Designing a minibinder against 2-oxoacid:ferredoxin oxidoreductase subunit gamma

The surface this binder covers is largely hydrophobic: the face of a helix, the strand beside it, and a nearby stretch that carries a lysine and an arginine. It belongs to the gamma subunit of a bacterial 2-oxoacid:ferredoxin oxidoreductase. Every structure and binding effect described here is inferred by computation, and none is observed in an experiment.

The target's sequence: MYQGVIMSGFGGQGVISGGVLLAYSGMVDGKFVTFFPAYGAEMRGGTANCSVVISSDEVASPVVALPDSLLVMNEPSLTRFEPTVRAGGVLYLNTSLVASRSKRNDITTIEIPANEIAEKLGNIKCANMVMIGAFAKKSGAITIDALKKSLPKVYPRVSQKIIDMNGKAIQEGADLIK

The starting binder, 73 residues long: MANFVVKGIYFSKKGILLKAFREDDPNYDEENAYYFLLGDEIKSLKLKGGKFVEIKDEELKEKFFEAYEKVLE

Backbone model:
């Protein structure tokens, strides 16, 4: 299997930490992984993004020019990255913040009301985890169990309450997928 | 103690390995790199003679967490 993934949103939406979680979880599931952040502190008011490769085979390049999966947290990210999705690829769209839709008929769009789900769980900051759960279930690239087990490794200084809440958000996202 | 900038993130069965440099490093030469392991044990490391050697320094460990958490923002 091979999954080239781009995750993009505003700074503070957990885009970079989400990418770290994806990469770490892929490794926990016995995959080869790469991680490349667009270190978005300099992109004030703009997009933050990262690229993750999850593969059964060794990865020759960390570059994700034509992602198989694109996780979009905000409107500017849709505009910037939607054209790059590979034909037959999947767009995971945070419909809480993105009103626009792709006009492409060669990709699949998964609509996820990530902010509403996270808020209902008690913390809107978990919206990135909802998106990641849906990705994991749809793609099969990584298991939900690996994601949950990876949370305390990626976030070593957060409370168990926060870890558990993020785990629930991941599960809620996965449960949206048939 | 100087702040650190993360220049690489790697993943292993031992945990997440960060390659970082002092902000004031003039060239980011490989021999000046620090390595911070987030695993079952949290370690600050230097590469000496092709082998990782642990640096036992709690202030350094805290600077590492500051750099890591900034990356995760």
């Amino acid at each position: 299997m091979y999954q080239g993934v781009i995750m993009s949103g505003f700074g503070g939406q957990g885009v970079i930490s989400g990418g770290v979680l994806l990469a770490y979880s892929g490794m926990v599931d016995g995959k080869f992984v790469t991680f490349f952040p667009a270190y978005g502190a300099e992109m004030r008011g703009g997009t933050a993004n990262c690229s993750v490769v999850i593969s059964s085979d060794e990865v020759a390049s960390p570059v994700v020019a034509l992602p198989d999966s694109l996780l979009v947290m905000n409107e500017p990210s849709l505009t910037r990255f939607e054209p790059t999705v590979r034909a037959g690829g999947v767009l995971y769209l945070n419909t809480s913040l993105v009103a626009s839709r792709s006009k492409r008929n060669d990709i699949t769009t998964i609509e996820i009301p990530a902010n509403e789900i996270a808020e209902k769980l008690g913390n809107i900051k978990c919206a990135n985890m909802v998106m990641i759960g849906a990705f994991a279930k749809k793609s099969g690239a990584i298991t939900i169990d690996a994601l949950k087990k990876s949370l305390p490794k990626v976030y070593p200084r957060v409370s168990q309450k926060i870890i558990d809440m993020n785990g629930k958000a991941i599960q809620e996202g996965a449960d949206l997928i048939k | 103690m100087a702040n650190f900038v993360v220049k690489g993130i790697y993943f292993s069965k031992k945990g997440i390995l960060l390659k970082a440099f002092r902000e004031d490093d003039p060239n980011y030469d490989e021999e000046n790199a620090y390595y911070f392991l987030l695993g079952d044990e949290i370690k600050s490391l230097k590469l000496k003679g092709g082998k990782f050697v642990e640096i036992k320094d709690e202030e350094l460990k805290e600077k590492f967490f500051e750099a890591y958490e900034k990356v995760l923002e």

Each round makes one or more changes to the template, meaning the best design so far, and compares the result with it. Changes are always in the binder.

1. What happens when a large aromatic side chain shrinks, as in F11V? F11, on the binder's first strand, lies across the target's V20, A23, Y24, M27, V33 and F35. Predicted affinity is higher, and this becomes the template. Valine keeps only A23, Y24 and M27, and the binder's D40 loses its salt bridge to the target's K153. However, the binder's I16 now meets the target's V20, and its L72 forms a backbone hydrogen bond with the target's S17. The binder may settle differently around the smaller residue, though the contacts do not clearly explain the gain.

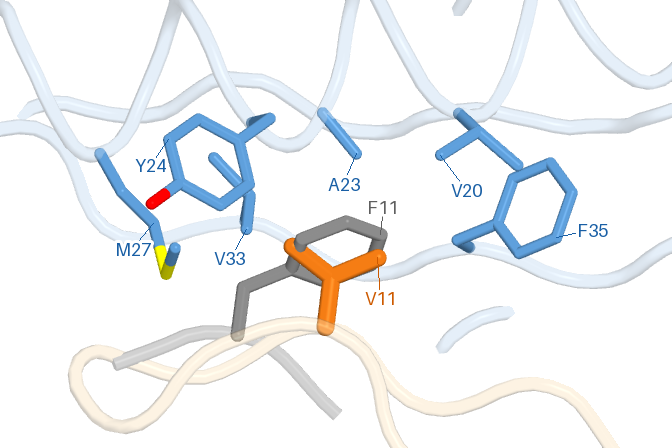
F11V beside the target's V20, A23, Y24, M27, V33 and F35, with the old side chain gray, the new one orange and target residues blue. Each close-up shows one of several predicted models, with close polar atoms joined by dashes; the text follows the consensus of the predictions, so the two can differ.

2. What if V11F restores that ring while V71F adds another on the binder's helix? V11 rests on the target's A23, Y24 and M27, while V71 only grazes the target's I16. The modelled interface improves, and both changes enter the template. F11 regains the target's V20, V33 and F35, the D40 salt bridge returns, and F71 reaches the target's I16, F35 and P37. This design differs from the start only by V71F, so that change earns the advantage over the start, probably by covering hydrophobic surface that valine cannot reach.

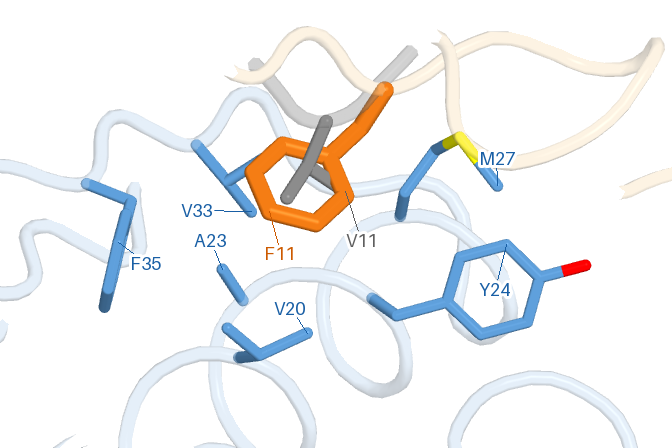
V11F with the target's V20, A23, Y24, M27, V33 and F35.

3. Can F4Y and L47K matter, when neither of these strand residues makes steady contact with the target? The pair is predicted to boost binding, and both are carried forward. The new side chains also stay off the target. Elsewhere, the binder's L38 gains contact with the target's P156, while its L72 leaves the target's Y155. More polar side chains may suit the binder's own fold here, but the contacts offer no clear reason, and neither change can be credited alone.

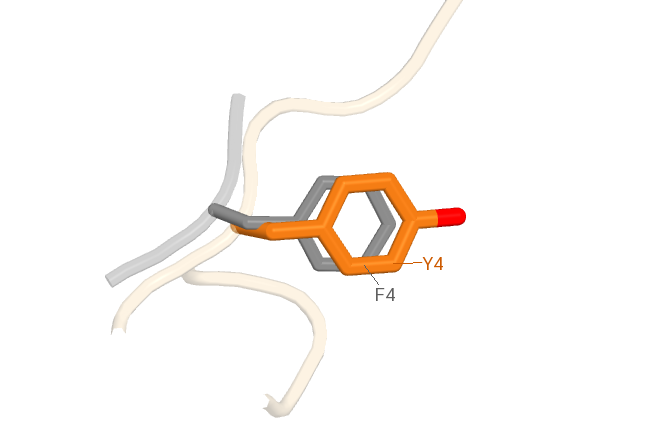
F4Y, with no target residue near enough to be drawn.

4. How does the binder respond to L38D with D40W? L38 sits against the target's P156, and D40 pairs with the target's K153. The variant scores far below the template. D38 takes over the salt bridge to K153, but W40 finds no steady partner. Keeping a charge pair is evidently not enough: the loss of leucine's packing, an aspartate in a strand and an exposed tryptophan could each contribute.

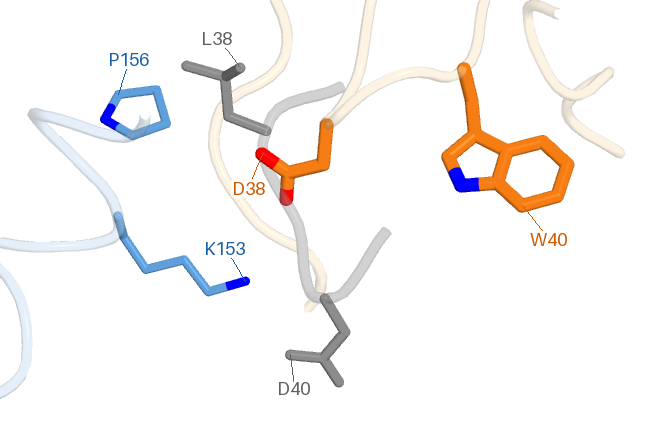
L38D and D40W near the target's K153 and P156.

5. What does F65H do on the binder's helix, where F65 lies against the target's P156 and R157? Predicted affinity is about the same, so the template stays. Histidine keeps the contact with R157 and gives up P156. A smaller, more polar ring seems sufficient here, perhaps because it can still lie along the arginine's side chain.

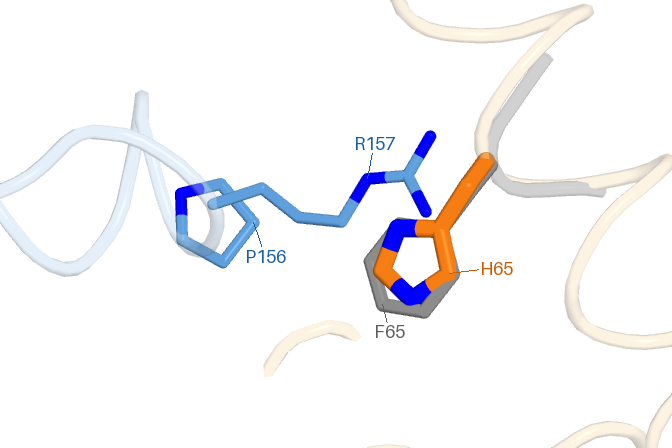
F65H beside the target's P156 and R157.

6. Suppose F65M is combined with L72W: what follows? F65 touches the target's P156 and R157, and L72, near the end of the helix, nestles against the target's S17 and V20. The pair is expected to reduce affinity. M65 keeps both partners, whereas W72 leaves V20 and meets the target's I16, S17 and Y155. The binder's L38 also loses P156. Tryptophan may be too bulky for leucine's place, although methionine could share the blame.

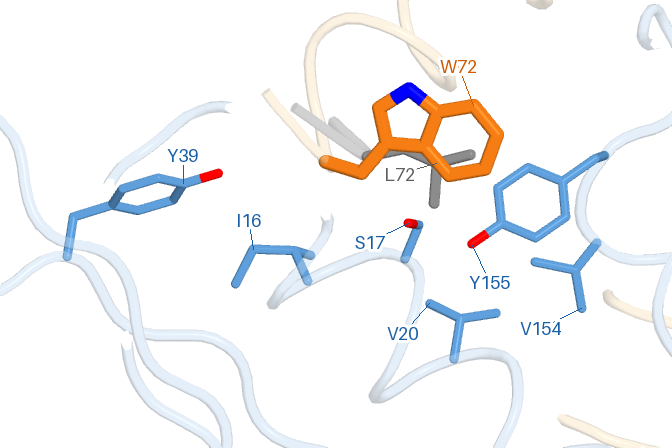
L72W among the target's I16, S17, V20, Y39, V154 and Y155.

7. What is the effect of S12G, which removes a small strand side chain that only brushes the target's Y24 and M27? The variant scores level with the template and is not kept. Glycine has the same faint contacts, suggesting that the serine hydroxyl contributes little to this interface.

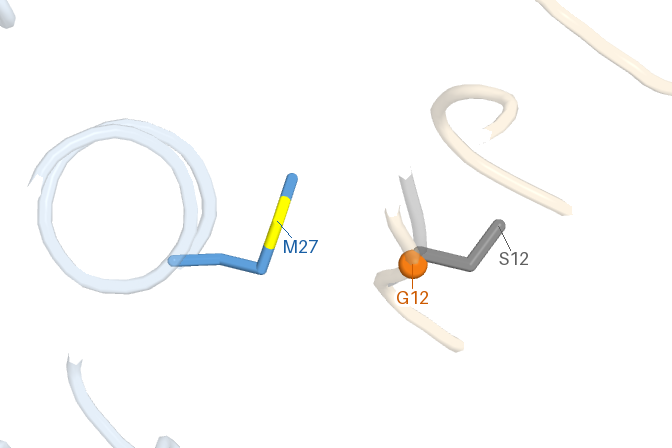
S12G near the target's M27.

8. What about V6Q together with Y68L? V6, on the first strand, has no steady target contact. Y68, on the helix, leans on the target's V154 and hydrogen-bonds to its backbone. The modelled interface deteriorates sharply, and the binder can no longer be placed with confidence. Leucine has no hydroxyl to make that hydrogen bond, which is a plausible cause. Glutamine might also disturb the binder's fold, and this round cannot separate the two.

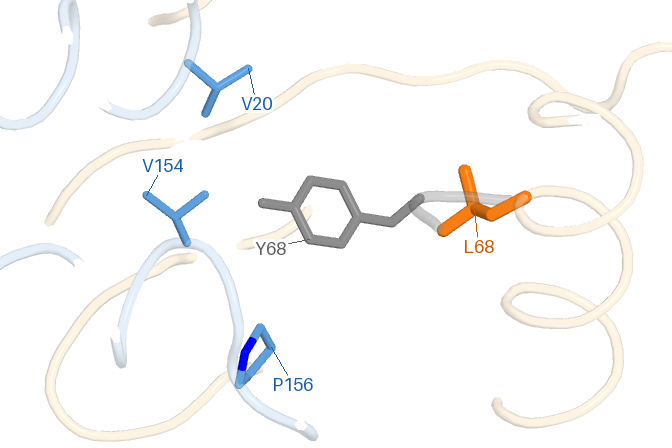
Y68L, overlaid on the template's pose, with the target's V20, V154 and P156.

9. What comes of placing a ring in a binder loop with G39Y, where G39 barely reaches the target's K153? Predicted affinity is much lower. The tyrosine makes no steady target contact, although the binder's L72 picks up the target's Y155. Glycine allows backbone shapes that other residues resist, and this one lies between L38 and D40, both of which touch the target. The loop may depend on that freedom or on glycine's small size.

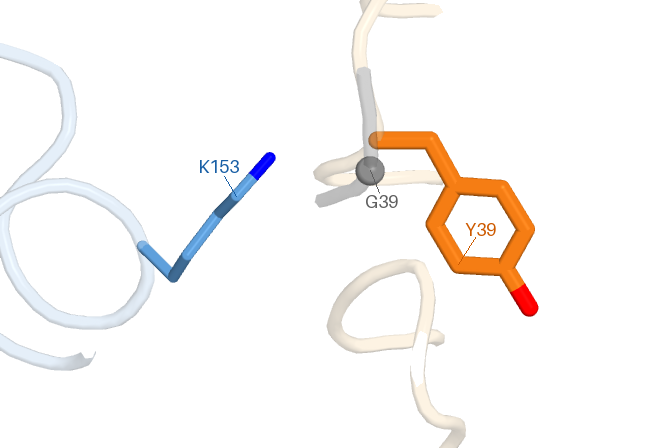
G39Y near the target's K153.

10. How do F71Y and E73D fare? F71 covers the target's F35 and P37, and the terminal E73 skims the target's loop at G11 and G12. The modelled interface is of much the same quality, and the template stands. Y71 retains both partners, and D73 hydrogen-bonds to the backbone of the target's G12. The shared aromatic ring probably preserves the packing, while the added bond brings no net benefit in this pair.

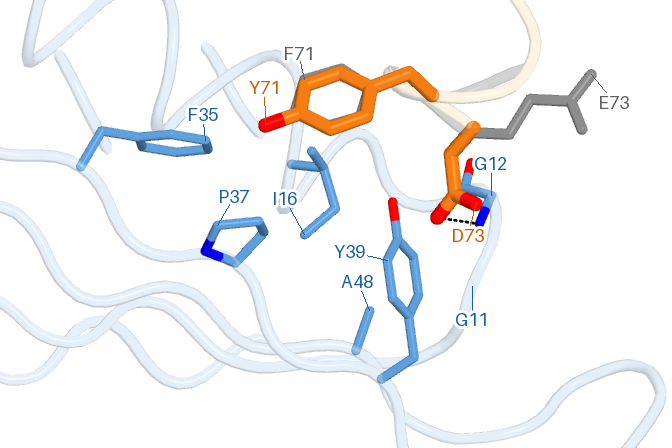
F71Y and E73D with the target's G11, G12, I16, F35, P37, Y39 and A48.

11. And if the same positions receive F71Q and E73H? Again the template has F71 on the target's F35 and P37, and E73 just touching the target's G11 and G12. These changes are predicted to diminish binding greatly. Q71 only grazes the target's I16 and P37, while H73 remains marginal. The binder's I9 and L72 both lose the target's V20, and its L38 loses P156. Removing the ring is the likelier cause, given its part in round 2, though histidine is not tested alone.

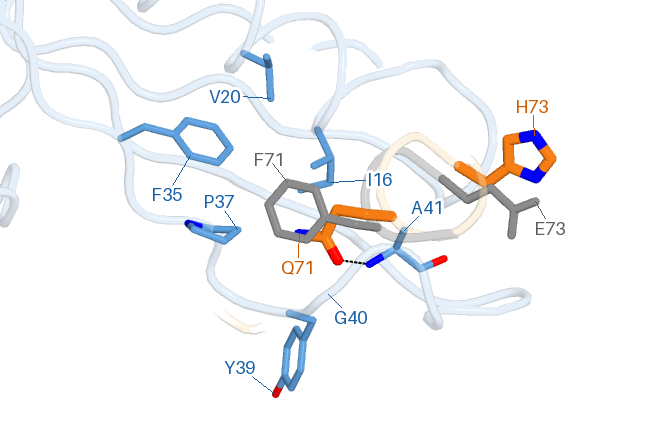
F71Q and E73H with the target's I16, V20, F35, P37, Y39, G40 and A41.

12. What results from G15M with E62Y? G15, on the second strand, lightly touches the target's Y24, and E62, on the helix, forms a salt bridge with the target's R157. This design scores below the template. M15 makes only glancing contact with the target's Y24 and M27, and Y62 hardly meets R157. The binder's K14 gains a backbone hydrogen bond to Y24, while L38 loses P156. Giving up the charge pair may be the cost, or methionine may crowd the strand.

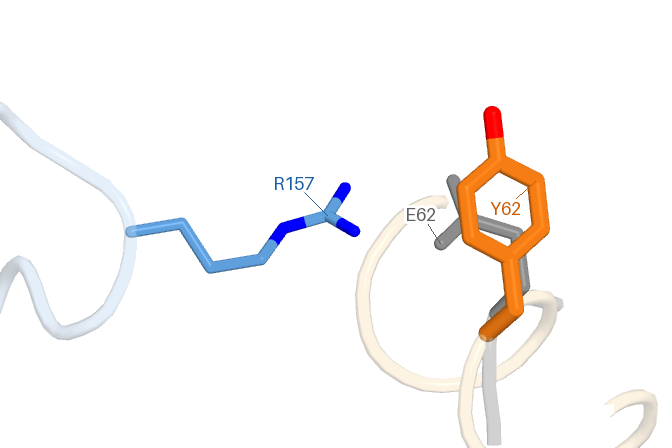
E62Y beside the target's R157.

13. Where do K13A and G15D lead, given that K13 just brushes the target's M27 and G15 the target's Y24? They are expected to reduce affinity markedly. The new residues still make only faint contacts, but the binder shifts on the target and its I9 loses the target's V20. Aspartate may sit poorly beside the largely nonpolar Y24 and M27, or the pair may reshape the binder's turn. Neither change is isolated.

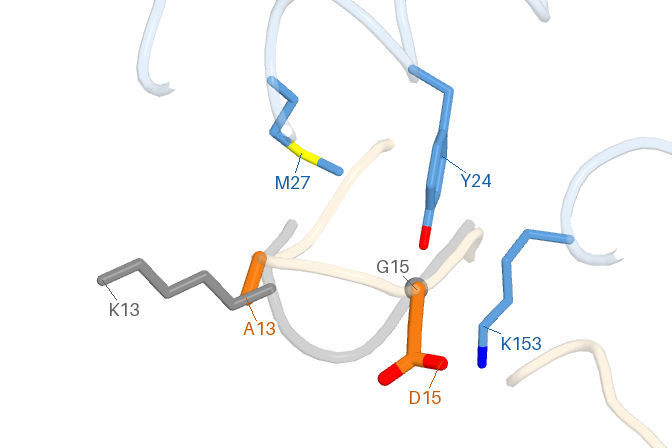
G15D and K13A near the target's Y24, M27 and K153.

14. How does the interface take I9M and F65W? I9, on the first strand, presses on the target's V20 and F35, and F65 on the target's P156 and R157. Predicted affinity is lower. Both new side chains keep those partners, while the binder's L38 loses P156 and its L72 gains the target's Y155. The contacts explain little. Flexible methionine may fit less snugly than branched isoleucine, or tryptophan may nudge its neighbors.

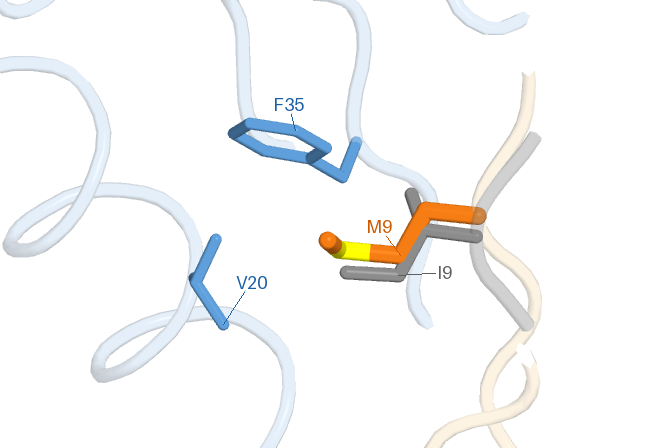
I9M against the target's V20 and F35.

15. Does E41N make a difference, at a loop position with no steady target contact? Predicted binding is essentially unchanged, and the template remains. Asparagine makes no steady contact either. Unlike the neighboring D40, this acid has no charged partner on the target, which probably explains why it is dispensable.

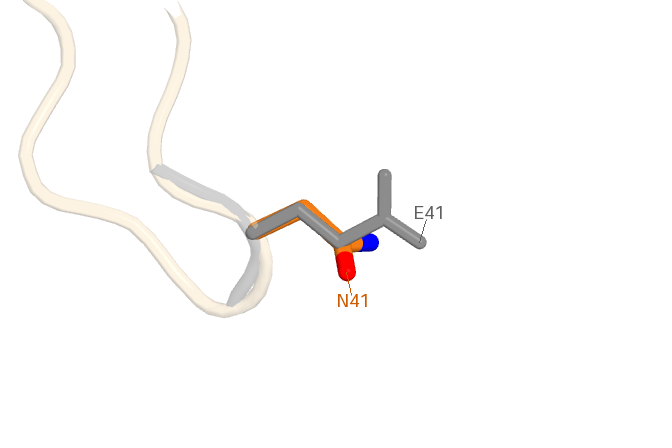
E41N, with no target residue close enough to show.

16. What happens under G39D and Y68G? G39 lies at the fringe of the target's K153, while Y68 contacts the target's V154 and bonds to its backbone. The variant scores far below the template, with no reliable placement on the target. Glycine removes the tyrosine's ring and hydroxyl and may weaken the helix. This echoes round 8, but round 9 shows that replacing G39 can be costly by itself, so either change could be responsible.

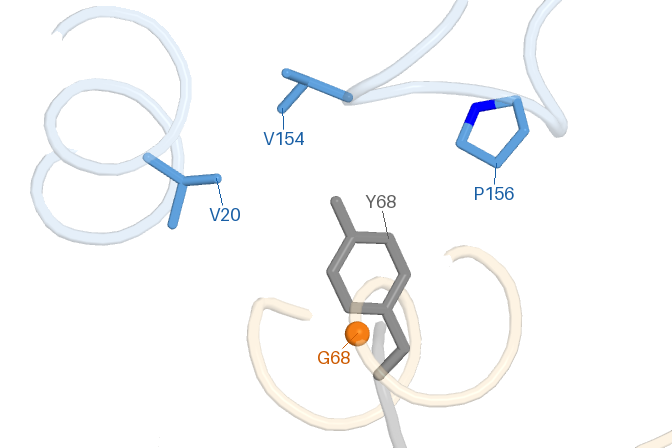
Y68G with the target's V20, V154 and P156.

17. What should we expect from E62W with L72H? E62 pairs with the target's R157, and L72 rests on the target's S17 and V20. The modelled interface deteriorates severely, leaving the binder's position uncertain. Tryptophan cannot form the salt bridge, and histidine is a polar substitute for leucine beside a valine. Both losses are plausible causes, but without a dependable structure they remain inferences.

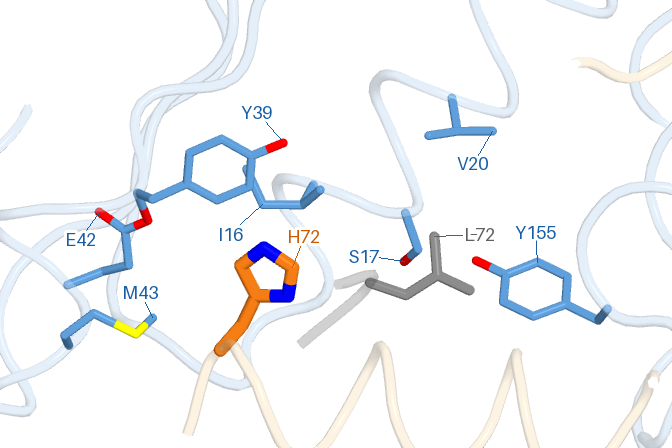
L72H, overlaid on the template's pose, with the target's I16, S17, V20, Y39, E42, M43 and Y155.

18. What does E73Q do to the binder's tail, where E73 barely meets the target's G11 and G12? Predicted affinity holds roughly steady, and the change is not adopted. Q73 forms a hydrogen bond from its own backbone to that of the target's G12. As in round 10, a new bond here brings no evident gain, perhaps because a chain end is mobile and exposed to water.

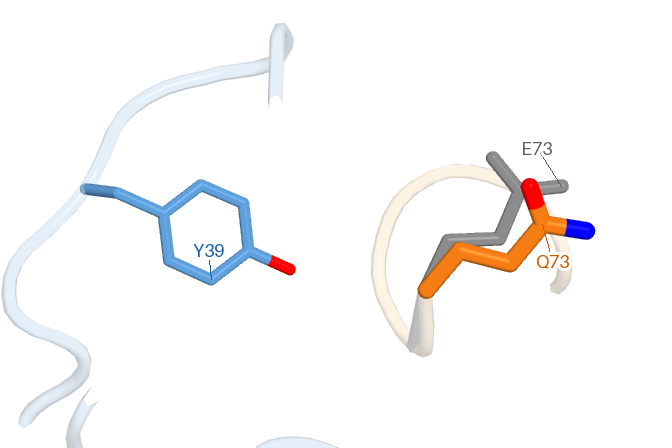
E73Q near the target's Y39.

The best design overall comes from round 3 and differs from the start by F4Y, L47K and V71F. It scores far above the start, and its interface is predicted with confidence.

Its sequence: MANYVVKGIYFSKKGILLKAFREDDPNYDEENAYYFLLGDEIKSLKKKGGKFVEIKDEELKEKFFEAYEKFLE

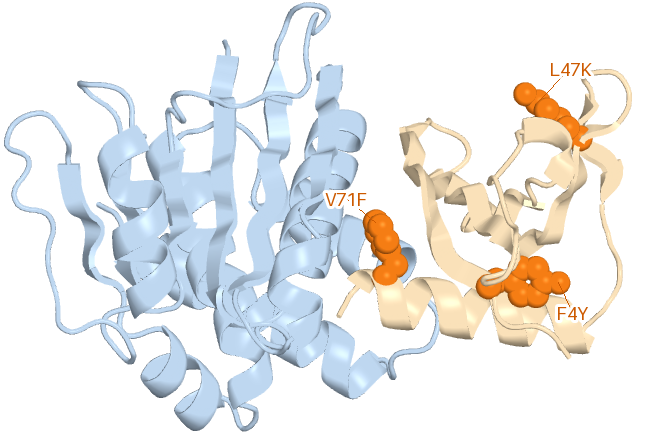
The final complex, with the target pale blue, the binder pale orange and the side chains that differ from the start as orange spheres.

So what does this target want from a binder? The predictions favor hydrophobic cover for its helix and adjoining strand. The binder's I9 meets V20 and F35, its F11 spans V20, A23, Y24, M27, V33 and F35, its I16 meets Y24 and V154, and its L72 meets S17 and V20. Position 11 also accepts valine, which scores above phenylalanine in the starting design. The clearest gain comes from an aromatic ring at binder position 71, over the target's F35 and P37, where tyrosine appears to serve as well as phenylalanine.

Along the target's K153 to R157, the predictions favor a mixture of packing and polar contacts. The binder's Y68 bonds to the backbone of V154, L38 lies on P156, and a phenylalanine or histidine at 65 lies against R157. Acids answer the positive charges, with the binder's D40 paired to K153 and its E62 and E69 to R157. Away from the interface, Y4 and K47 are favored as a pair, while binder positions 12, 41 and 73 tolerate the modest changes tried.

The predictions argue against tyrosine in place of the binder's G39. They also disfavor designs that replace Y68, G15 or I9, strip the ring from 71, put tryptophan or histidine at 72, or exchange the acids at 40 and 62 for aromatics, though each of those warnings rests on changes made in pairs.